# Tuning a nanobody against a DUF1902 protein

The target is a DUF1902 domain-containing protein from the Burkholderia cepacia complex. Its site consists mainly of strands, including one at the N-terminus, and a glycine-rich loop.

Target sequence: MGHDRASLVKVTIKREDGMLFAKSADLEGLFVCAATNEQLSKRLMQAIAKLASFTSGVEVRVDPVLEGGATASDRPIDKFIVHYAAA

Starting nanobody: EVQLVESGGGLVQPGGSLRLSCAASGRISSNGYMGWYRQAPGKGRELVAGIMLSGGGTGYADSVKGRFTISRDNAKNTLYLQMNSLRPEDTAVYYCAFLDLDAIDPSGLSFLYWGQGTLVTVSS

Co-folded model of the target and the binder:
């Protein structure tokens, strides 16, 4: 009868010169760029997992927050659920 | 403490429909995320549908878009997953999950609650 430890990581995304750039106030040091929304989401999940695991000292899994309509591939994923393993 | 109980799973033929329910005992805050995960035999657990409780709307994995609909009845404290046009690859144990962003431990982490799962088998 319990719960897992998790966090919501919110990402700020902006587009400049045809590239997408992402950073987060929730995870210090996160900076990711990509050419497409799909690329950005994949790279964000990888970077968030590595950085969150490094700072917490445990393995993590990252899921995108699914929200905002019928065609999620047409908008950038800007929220992620980080699942922390027990230490 | 929140407990989640899934129901509505069963055996159905391809092309059929099922409606899953997730009843919550305890308070479901308005600050969180609820979703349906599934785990097929030999595979990892994957998020297939979700709803942001603070008004962000609903969303779906590409594999279920147009076939599955997530909804919530706040008065009954229940989350639903309507599954239409079911395929054999939808066979899995389906889990309800609730991420409570108002329940934070001393390290700043939130609580993620899981149900026990309900089995859906799609087979001729």
């Amino acid at each position: 009868m319990g719960h897992d430890r998790a966090s919501l990581v919110k990402v700020t995304i902006k587009r400049e010169d045809g590239m997408l750039f992402a950073k987060s106030a929730d995870l210090e040091g996160l900076f990711v760029c990509a050419a497409t929304n799909e690329q950005l989401s994949k790279r964000l999940m990888q970077a968030i997992a590595k950085l969150a695991s490094f700072t917490s000292g445990v393995e993590v899994r990252v899921d995108p927050v699914l929200e905002g309509g019928a065609t999620a591939s047409d908008r950038p994923i800007d929220k992620f659920i980080v699942h922390y393993a027990a230490a | 403490e929140v407990q989640l109980v899934e129901s509505g799973g069963g055996l159905v033929q391809p092309g059929g429909s099922l409606r899953l329910s997730c009843a919550a005992s305890g308070r479901i805050s308005s600050n969180g995320y609820m979703g349906w995960y599934r785990q097929a035999p030999g595979k990892g657990r994957e998020l297939v549908a979700g709803i942001m409780l603070s008004g962000g709307g609903t969303g779906y994995a590409d594999s279920v878009k147009g076939r599955f609909t997530i909804s919530r009845d706040n008065a009954k404290n229940t989350l639903y997953l309507q599954m239409n046009s079911l395929r054999p690859e939808d066979t899995a144990v389906y889990y309800c999950a609730f991420l409570d962003l108002d329940a934070i431990d001393p390290s700043g982490l939130s609580f993620l609650y899981w149900g026990q799962g309900t089995l859906v088998t799609v087979s001729s």

All structures and binding outcomes here come from computation rather than experiment. Numbering is sequential along each chain, not by an antibody scheme. Residues belong to the binder unless marked as the target's. Each trial modifies the baseline, the best design so far.

## Trial 1

With Gly50Asn + Phe111Ser, is binding tightened or loosened? Gly50 in CDR2 grazes target Leu66; Phe111 in CDR3 rests against target His3.

Result: Loosened, by prediction. Asn50 hydrogen-bonds to the target's Leu66 backbone, but Tyr33 loses its bond there, suggesting competition. Ser111 keeps little of the ring's contact.

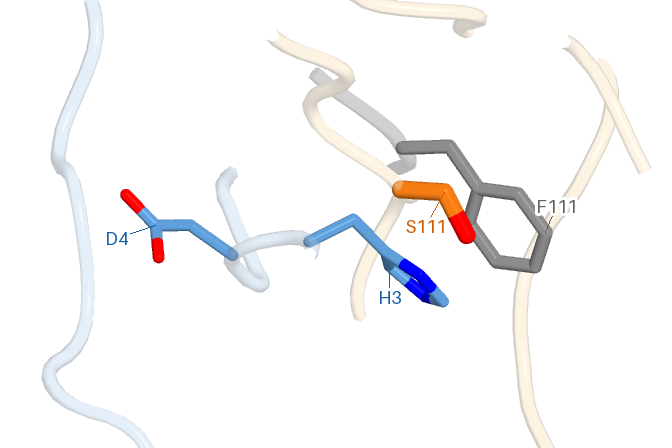
Phe111Ser near target His3 and Asp4, with the old side chain gray, the new orange and target residues blue. The close-ups each come from a single predicted structure, whose polar contacts are dashed; some don't hold up in repeat predictions, and the text doesn't count them.

## Trial 2

What happens with Tyr33Phe + Gly56Glu? Tyr33 in CDR1 lies against target Val65 and Ile81 and hydrogen-bonds to target Leu66. Gly56 in CDR2 pairs backbones with target Gly68.

Result: Predicted binding weakens. Phe33 keeps the packing but lacks the hydroxyl, and both positions lose their hydrogen bonds, a likely cause.

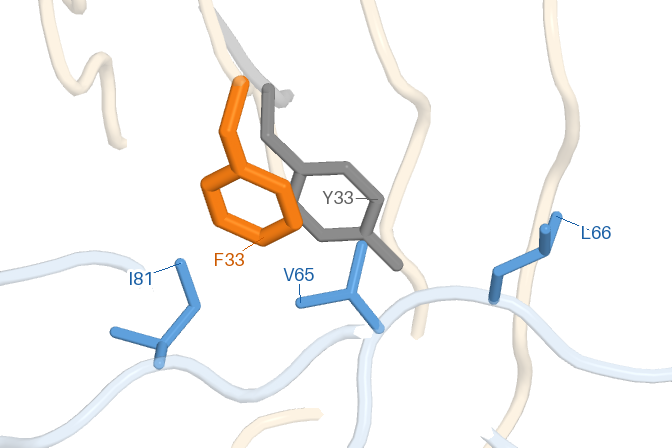
Tyr33Phe near target Val65, Leu66 and Ile81.

## Trial 3

After Phe111Tyr + Leu112Ala, does the nanobody bind more or less avidly? Phe111 contacts target His3. Leu112 pairs backbones with target Asp4 and nestles against target Ala6 and His83.

Result: Less avidly, as modelled. Tyr111 shifts to target Arg5. Ala112 keeps only the backbone bond, probably being too short to pack.

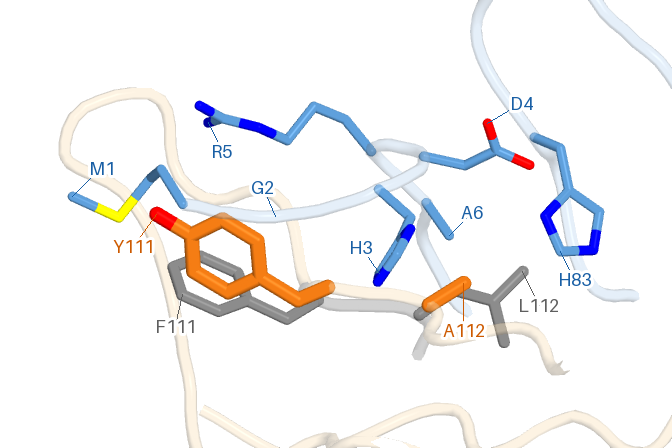
Phe111Tyr + Leu112Ala near target Met1 through Ala6 and His83.

## Trial 4

Does Gly59Asp + Ser110His improve recognition? Gly59 in CDR2 skims target Leu66, Glu67 and Gly69; Ser110 in CDR3 pairs backbones with target Ala6.

Result: No, predicted recognition worsens greatly, and no reliable complex emerges. Aspartate might crowd the loop, but either swap could be responsible.

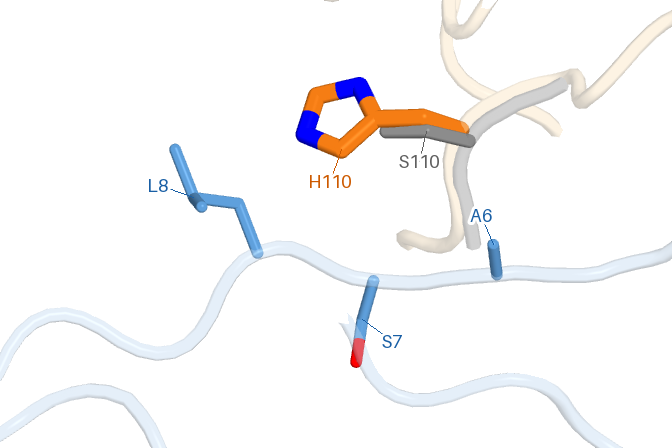
Ser110His near target Ala6, Ser7 and Leu8.

## Trial 5

With Ile51Tyr + Asp105Glu, does the binder hold on differently? Ile51 in CDR2 brushes target Leu66, and Asp105 in CDR3 just reaches target Arg5.

Result: Yes, its predicted hold weakens. The longer Glu105 forms a salt bridge with target Arg5, while Tyr51 stays peripheral. Lost loop contacts at Gly56 and Lys65 may outweigh that gain.

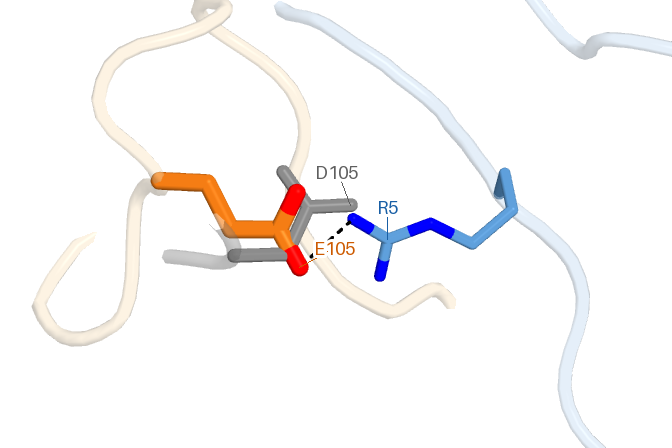
Asp105Glu near target Arg5, with the old binder overlaid on the new pose.

## Trial 6

With Gly57Asn + Leu112Asn, is binding tightened or loosened? Gly57 in CDR2 grazes target Glu67 and Gly68; Leu112's side chain meets target Ala6 and His83.

Result: Greatly tightened, by prediction, and this becomes the baseline. Asn112 keeps its backbone bond and adds hydrogen bonds to target Asp4 and His83, while Asn57 makes little contact. An amide probably suits those polar neighbors better than leucine, though the swaps are not separated.

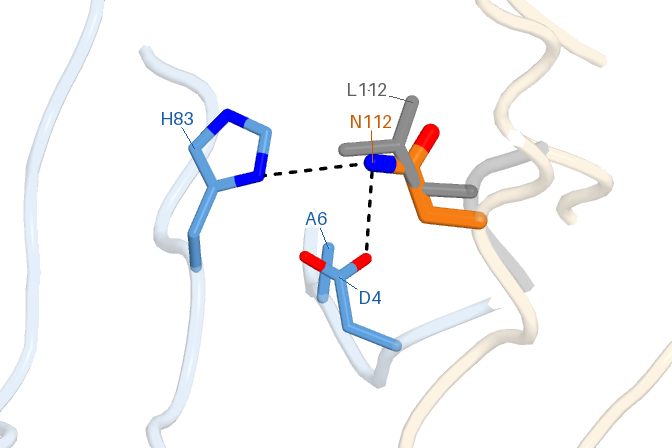
Leu112Asn near target Asp4, Ala6 and His83.

## Trial 7

What happens with Leu99Ser + Ser110Arg + Tyr113Phe? In CDR3, Leu99 contacts target Ala6 and Ile81, Ser110 bonds to target Ala6, and Tyr113 leans on target His3.

Result: Predicted binding gets much weaker, with no dependable placement. Lost hydrophobic packing or added positive charge near target Arg5 could contribute.

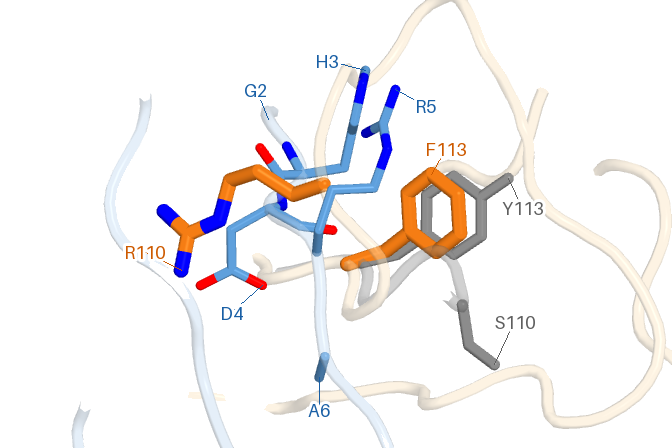
Ser110Arg + Tyr113Phe, overlaid on the earlier pose, near target Gly2 through Ala6.

## Trial 8

After Thr58Tyr + Leu109Lys, is binding more or less avid? Thr58 in CDR2 pairs backbones with target Gly68; Leu109 in CDR3 lies against target Arg5 and Tyr84.

Result: More avid, as modelled, and both swaps carry forward. Lys109 preserves the packing, plausibly through its long hydrocarbon stem, while Tyr58 only skims the loop. New contacts from Met52 to target Val65 and Trp114 to target Asp4 may help.

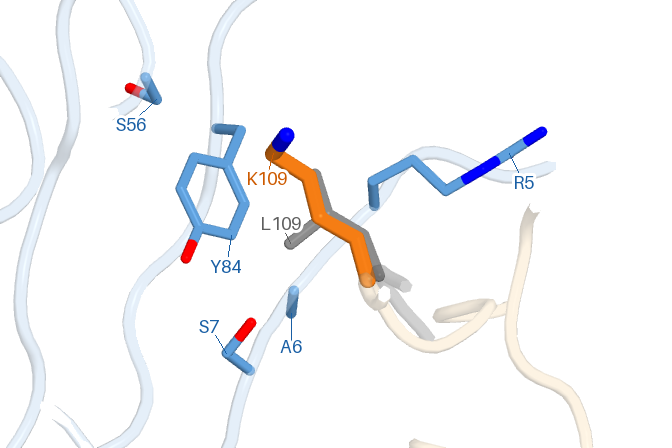
Leu109Lys near target Arg5, Ser56 and Tyr84.

## Trial 9

Does Gly59Met + Gly108Tyr improve recognition? Gly59 brushes target Leu66 through Gly68; Gly108 in CDR3 grazes target Ser7.

Result: No, predicted recognition worsens sharply, leaving the binding geometry uncertain. Either position may need glycine's small size or flexibility.

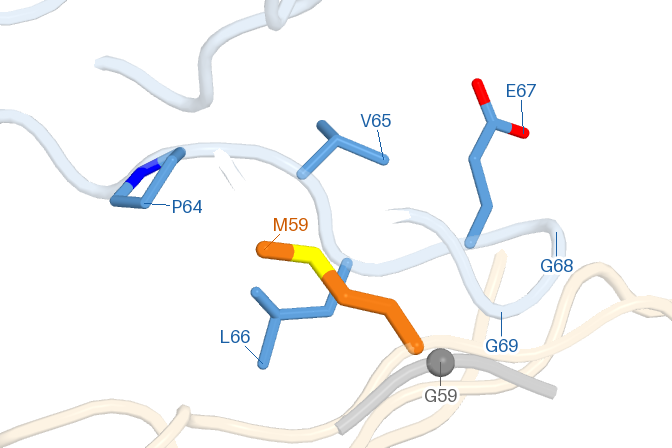
Gly59Met, overlaid on the earlier pose, near target Pro64 through Gly69.

## Trial 10

With Tyr58Thr + Asn112Leu, does the binder hold on differently? Tyr58 skims the target loop; Asn112 bonds to target Asp4 through both backbone and side chain.

Result: Yes, its predicted hold weakens. Thr58 regains its backbone bond to target Gly68, and Leu112 rests against target His83, but these apparently cannot replace the amide's hydrogen bond.

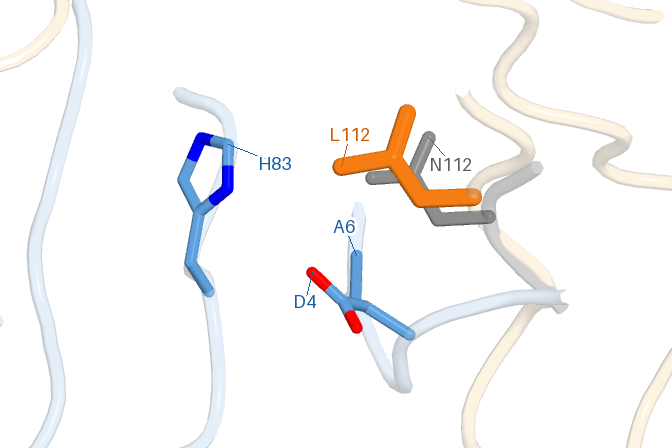
Asn112Leu near target Asp4, Ala6 and His83.

## Trial 11

With Lys109Leu + Asn112Leu, is binding tightened or loosened? Lys109 contacts target Arg5 and Tyr84; Asn112 engages target Asp4 and Ala6.

Result: Greatly loosened, by prediction. Both leucines pack, but the side-chain bond to target Asp4 disappears, and Leu99, Phe111 and Trp114 lose contacts. CDR3 may sit less snugly overall.

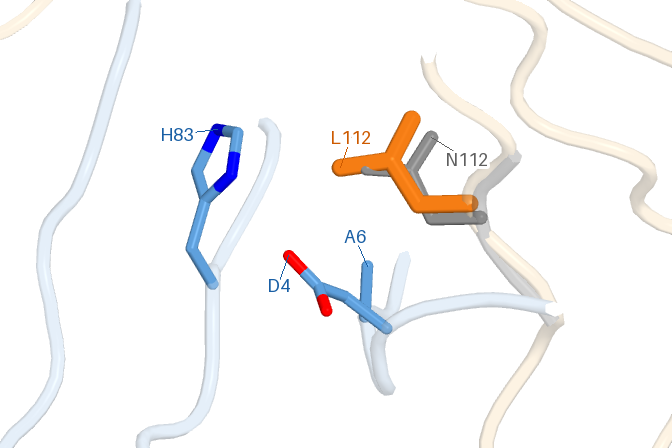
Asn112Leu beside target Asp4, Ala6 and His83.

## Trial 12

What happens with Tyr33Phe + Ser110Ala + Phe111Tyr? Tyr33 bonds to target Leu66, Ser110 bonds to target Ala6, and Phe111 contacts target His3 and Arg5.

Result: Predicted binding gets far weaker, without a trustworthy structure to explain it. The missing Tyr33 hydroxyl is one suspect.

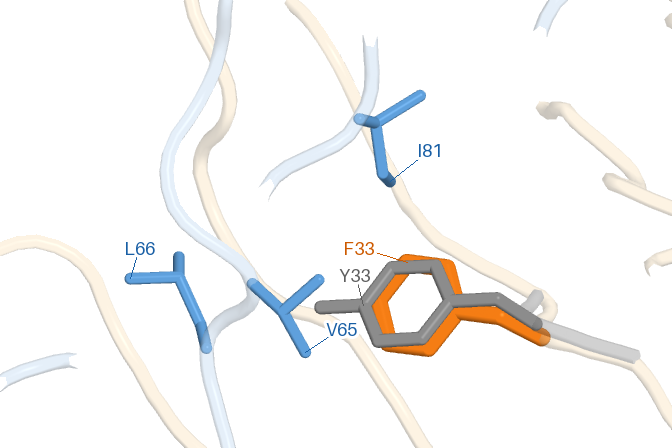
Tyr33Phe, overlaid on the earlier pose, near target Val65, Leu66 and Ile81.

## Trial 13

After Gly50Asp + Leu99Phe + Phe111Ser, is binding more or less avid? Gly50 grazes target Leu66, Leu99 meets target Ala6 and Ile81, and Phe111 meets target His3 and Arg5.

Result: Much less avid, as modelled, with no settled arrangement. Charge beside a hydrophobic residue, crowding at position 99 and the lost ring at 111 are all possible causes.

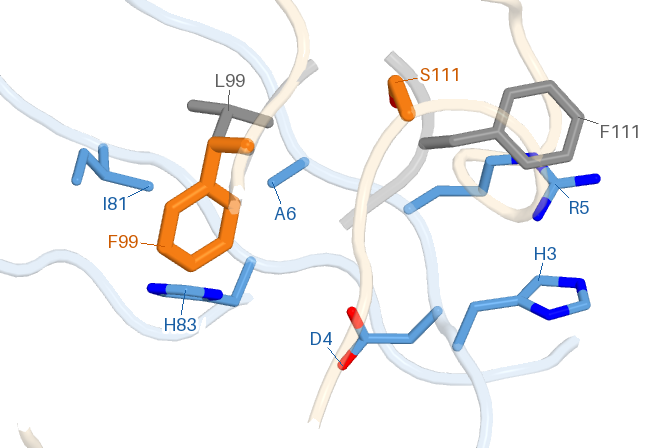
Leu99Phe + Phe111Ser, overlaid on the earlier pose, near target His3 through Ala6, Ile81 and His83.

## Trial 14

Does Asn57Tyr + Tyr58Gln + Ser110Trp improve recognition? In this baseline Asn57 pairs backbones with target Gly68, Tyr58 brushes the same loop, and Ser110 bonds to target Ala6.

Result: No, predicted recognition is far worse, and the binder cannot be placed reliably. The new rings may disturb backbone pairing.

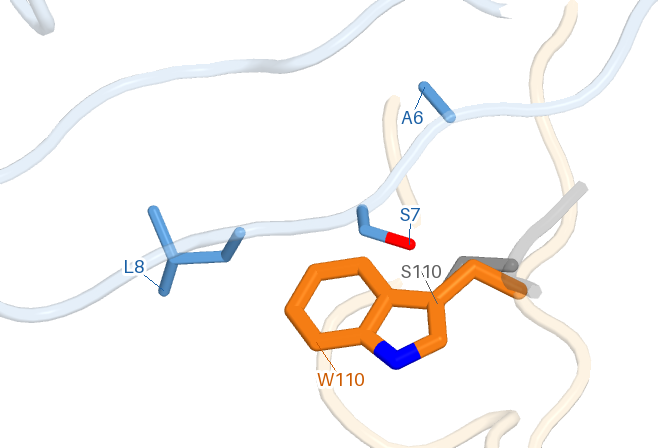
Ser110Trp, overlaid on the earlier pose, near target Ala6, Ser7 and Leu8.

## Trial 15

With Asn57Gly + Tyr58Thr + Asn112Leu, does the binder hold on differently? Asn57 and Tyr58 sit by target Gly68; Asn112 bonds to target Asp4.

Result: Yes, its predicted hold weakens. Gly56 and Thr58 take over backbone bonding to target Gly68, so the missing amide at 112 again seems the likelier cost.

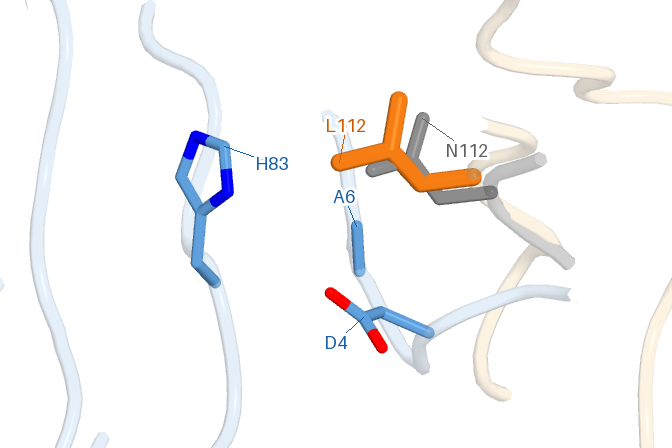
Asn112Leu among target Asp4, Ala6 and His83.

## Trial 16

With Tyr58Thr + Ser110Asn, is binding tightened or loosened? Tyr58 lightly touches target Glu67 through Gly69; Ser110 pairs backbones with target Ala6.

Result: Seemingly neither, by prediction, so the baseline stays. Asn110 keeps the pairing, and Thr58 bonds to target Gly68. This points toward Asn112Leu as the liability in trial 10, unless the present swaps offset each other.

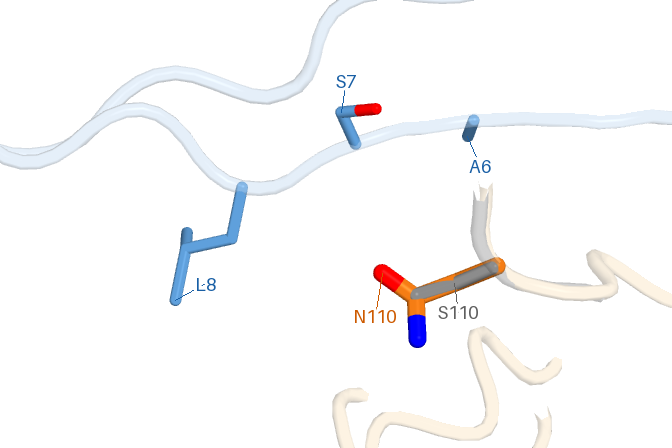
Ser110Asn near target Ala6, Ser7 and Leu8.

## Trial 17

What happens with Lys109Leu + Ser110Asn + Asn112Leu? The outgoing residues line the target's first strand, meeting its Arg5, Ala6 and Asp4 respectively.

Result: Predicted binding weakens. Backbone pairing survives, but position 112 loses its side-chain bond. The drop is smaller than in trial 11, which differs only in lacking Ser110Asn, suggesting that Asn110 helps here.

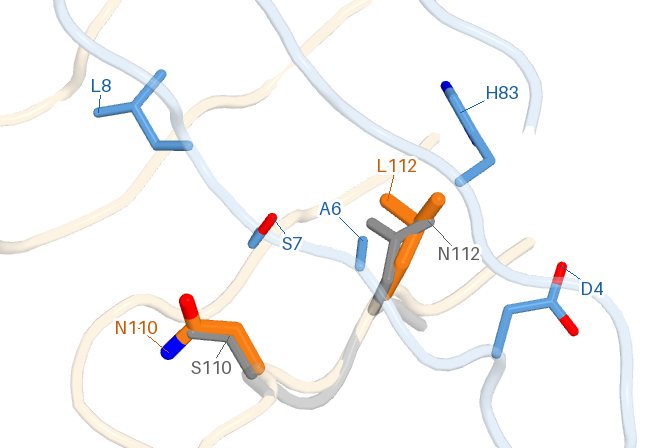
Ser110Asn + Asn112Leu near target Asp4, Ala6 through Leu8, and His83.

## Trial 18

After Gly55Asn + Ile104Thr + Ser110Asn, is binding more or less avid? Gly55 in CDR2 and Ile104 in CDR3 make no lasting target contact; Ser110 bonds to target Ala6.

Result: More avid, as modelled, and all three join the baseline. Their own contacts are unchanged and do not explain the gain. The effect may be indirect: Tyr58 settles against target Gly69 and Ala70, and Gly59 pairs backbones with target Leu66.

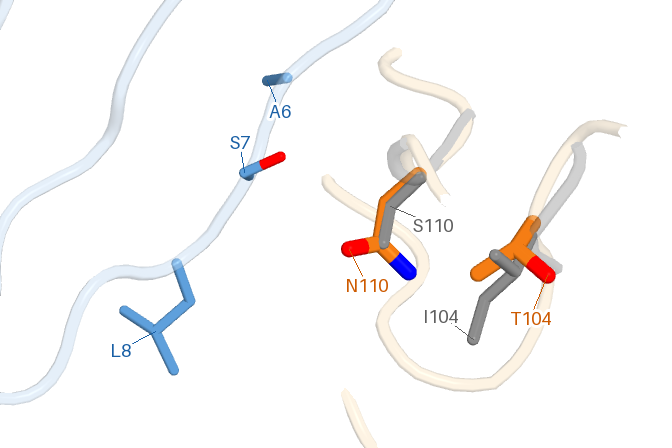
Ile104Thr + Ser110Asn, shown with target Ala6, Ser7 and Leu8.

## Trial 19

Does Tyr33Met + Tyr113Thr improve recognition? Tyr33 engages target Val65, Leu66 and Ile81; Tyr113 leans on target His3.

Result: No, predicted recognition worsens greatly, with no convincing complex. Removing both rings and the Tyr33 hydroxyl probably costs packing and hydrogen bonding.

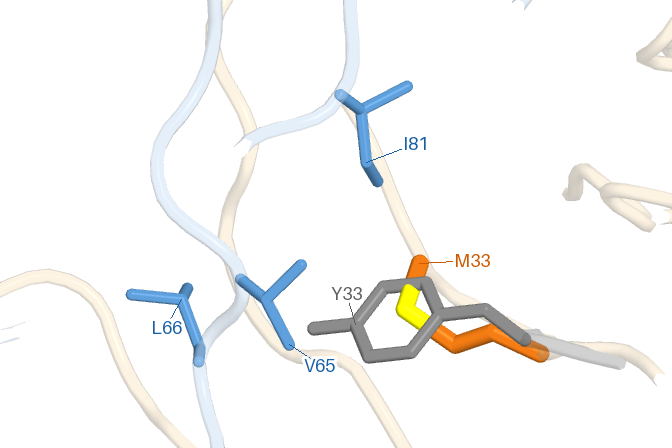
Tyr33Met, overlaid on the earlier pose, near target Val65, Leu66 and Ile81.

## What this target wants

The best design comes from trial 18 and is predicted to bind far better than the start, with a confidently modelled interface. It carries Gly55Asn + Gly57Asn + Thr58Tyr + Ile104Thr + Leu109Lys + Ser110Asn + Leu112Asn.

Final nanobody: EVQLVESGGGLVQPGGSLRLSCAASGRISSNGYMGWYRQAPGKGRELVAGIMLSNGNYGYADSVKGRFTISRDNAKNTLYLQMNSLRPEDTAVYYCAFLDLDATDPSGKNFNYWGQGTLVTVSS

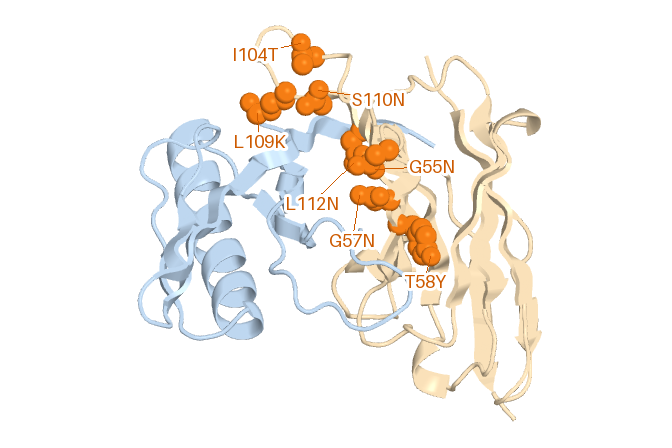
The final complex, with the target pale blue, the binder pale orange and side chains changed from the start as orange spheres.

The predictions favor a CDR3 that pairs with the target's N-terminal strand through the backbones of positions 110 and 112. The most consistent side-chain preference is asparagine at 112, whose amide can bond to target Asp4 and His83. Around it, they favor lysine at 109, asparagine or serine at 110, leucine at 99, and the rings of Phe111 and Tyr113 against target His3.

At the target's loop, they favor Tyr33, which supplies both a ring and a hydroxyl, and close CDR2 backbone contact at positions 58 and 59.

The predictions discourage leucine or alanine at 112, replacing Tyr33 or Phe111, and adding side chains at Gly50 or Gly59. Histidine, arginine, tryptophan and even small alanine at 110 all accompany large predicted losses. Because these swaps come in combinations, each individual warning remains an inference.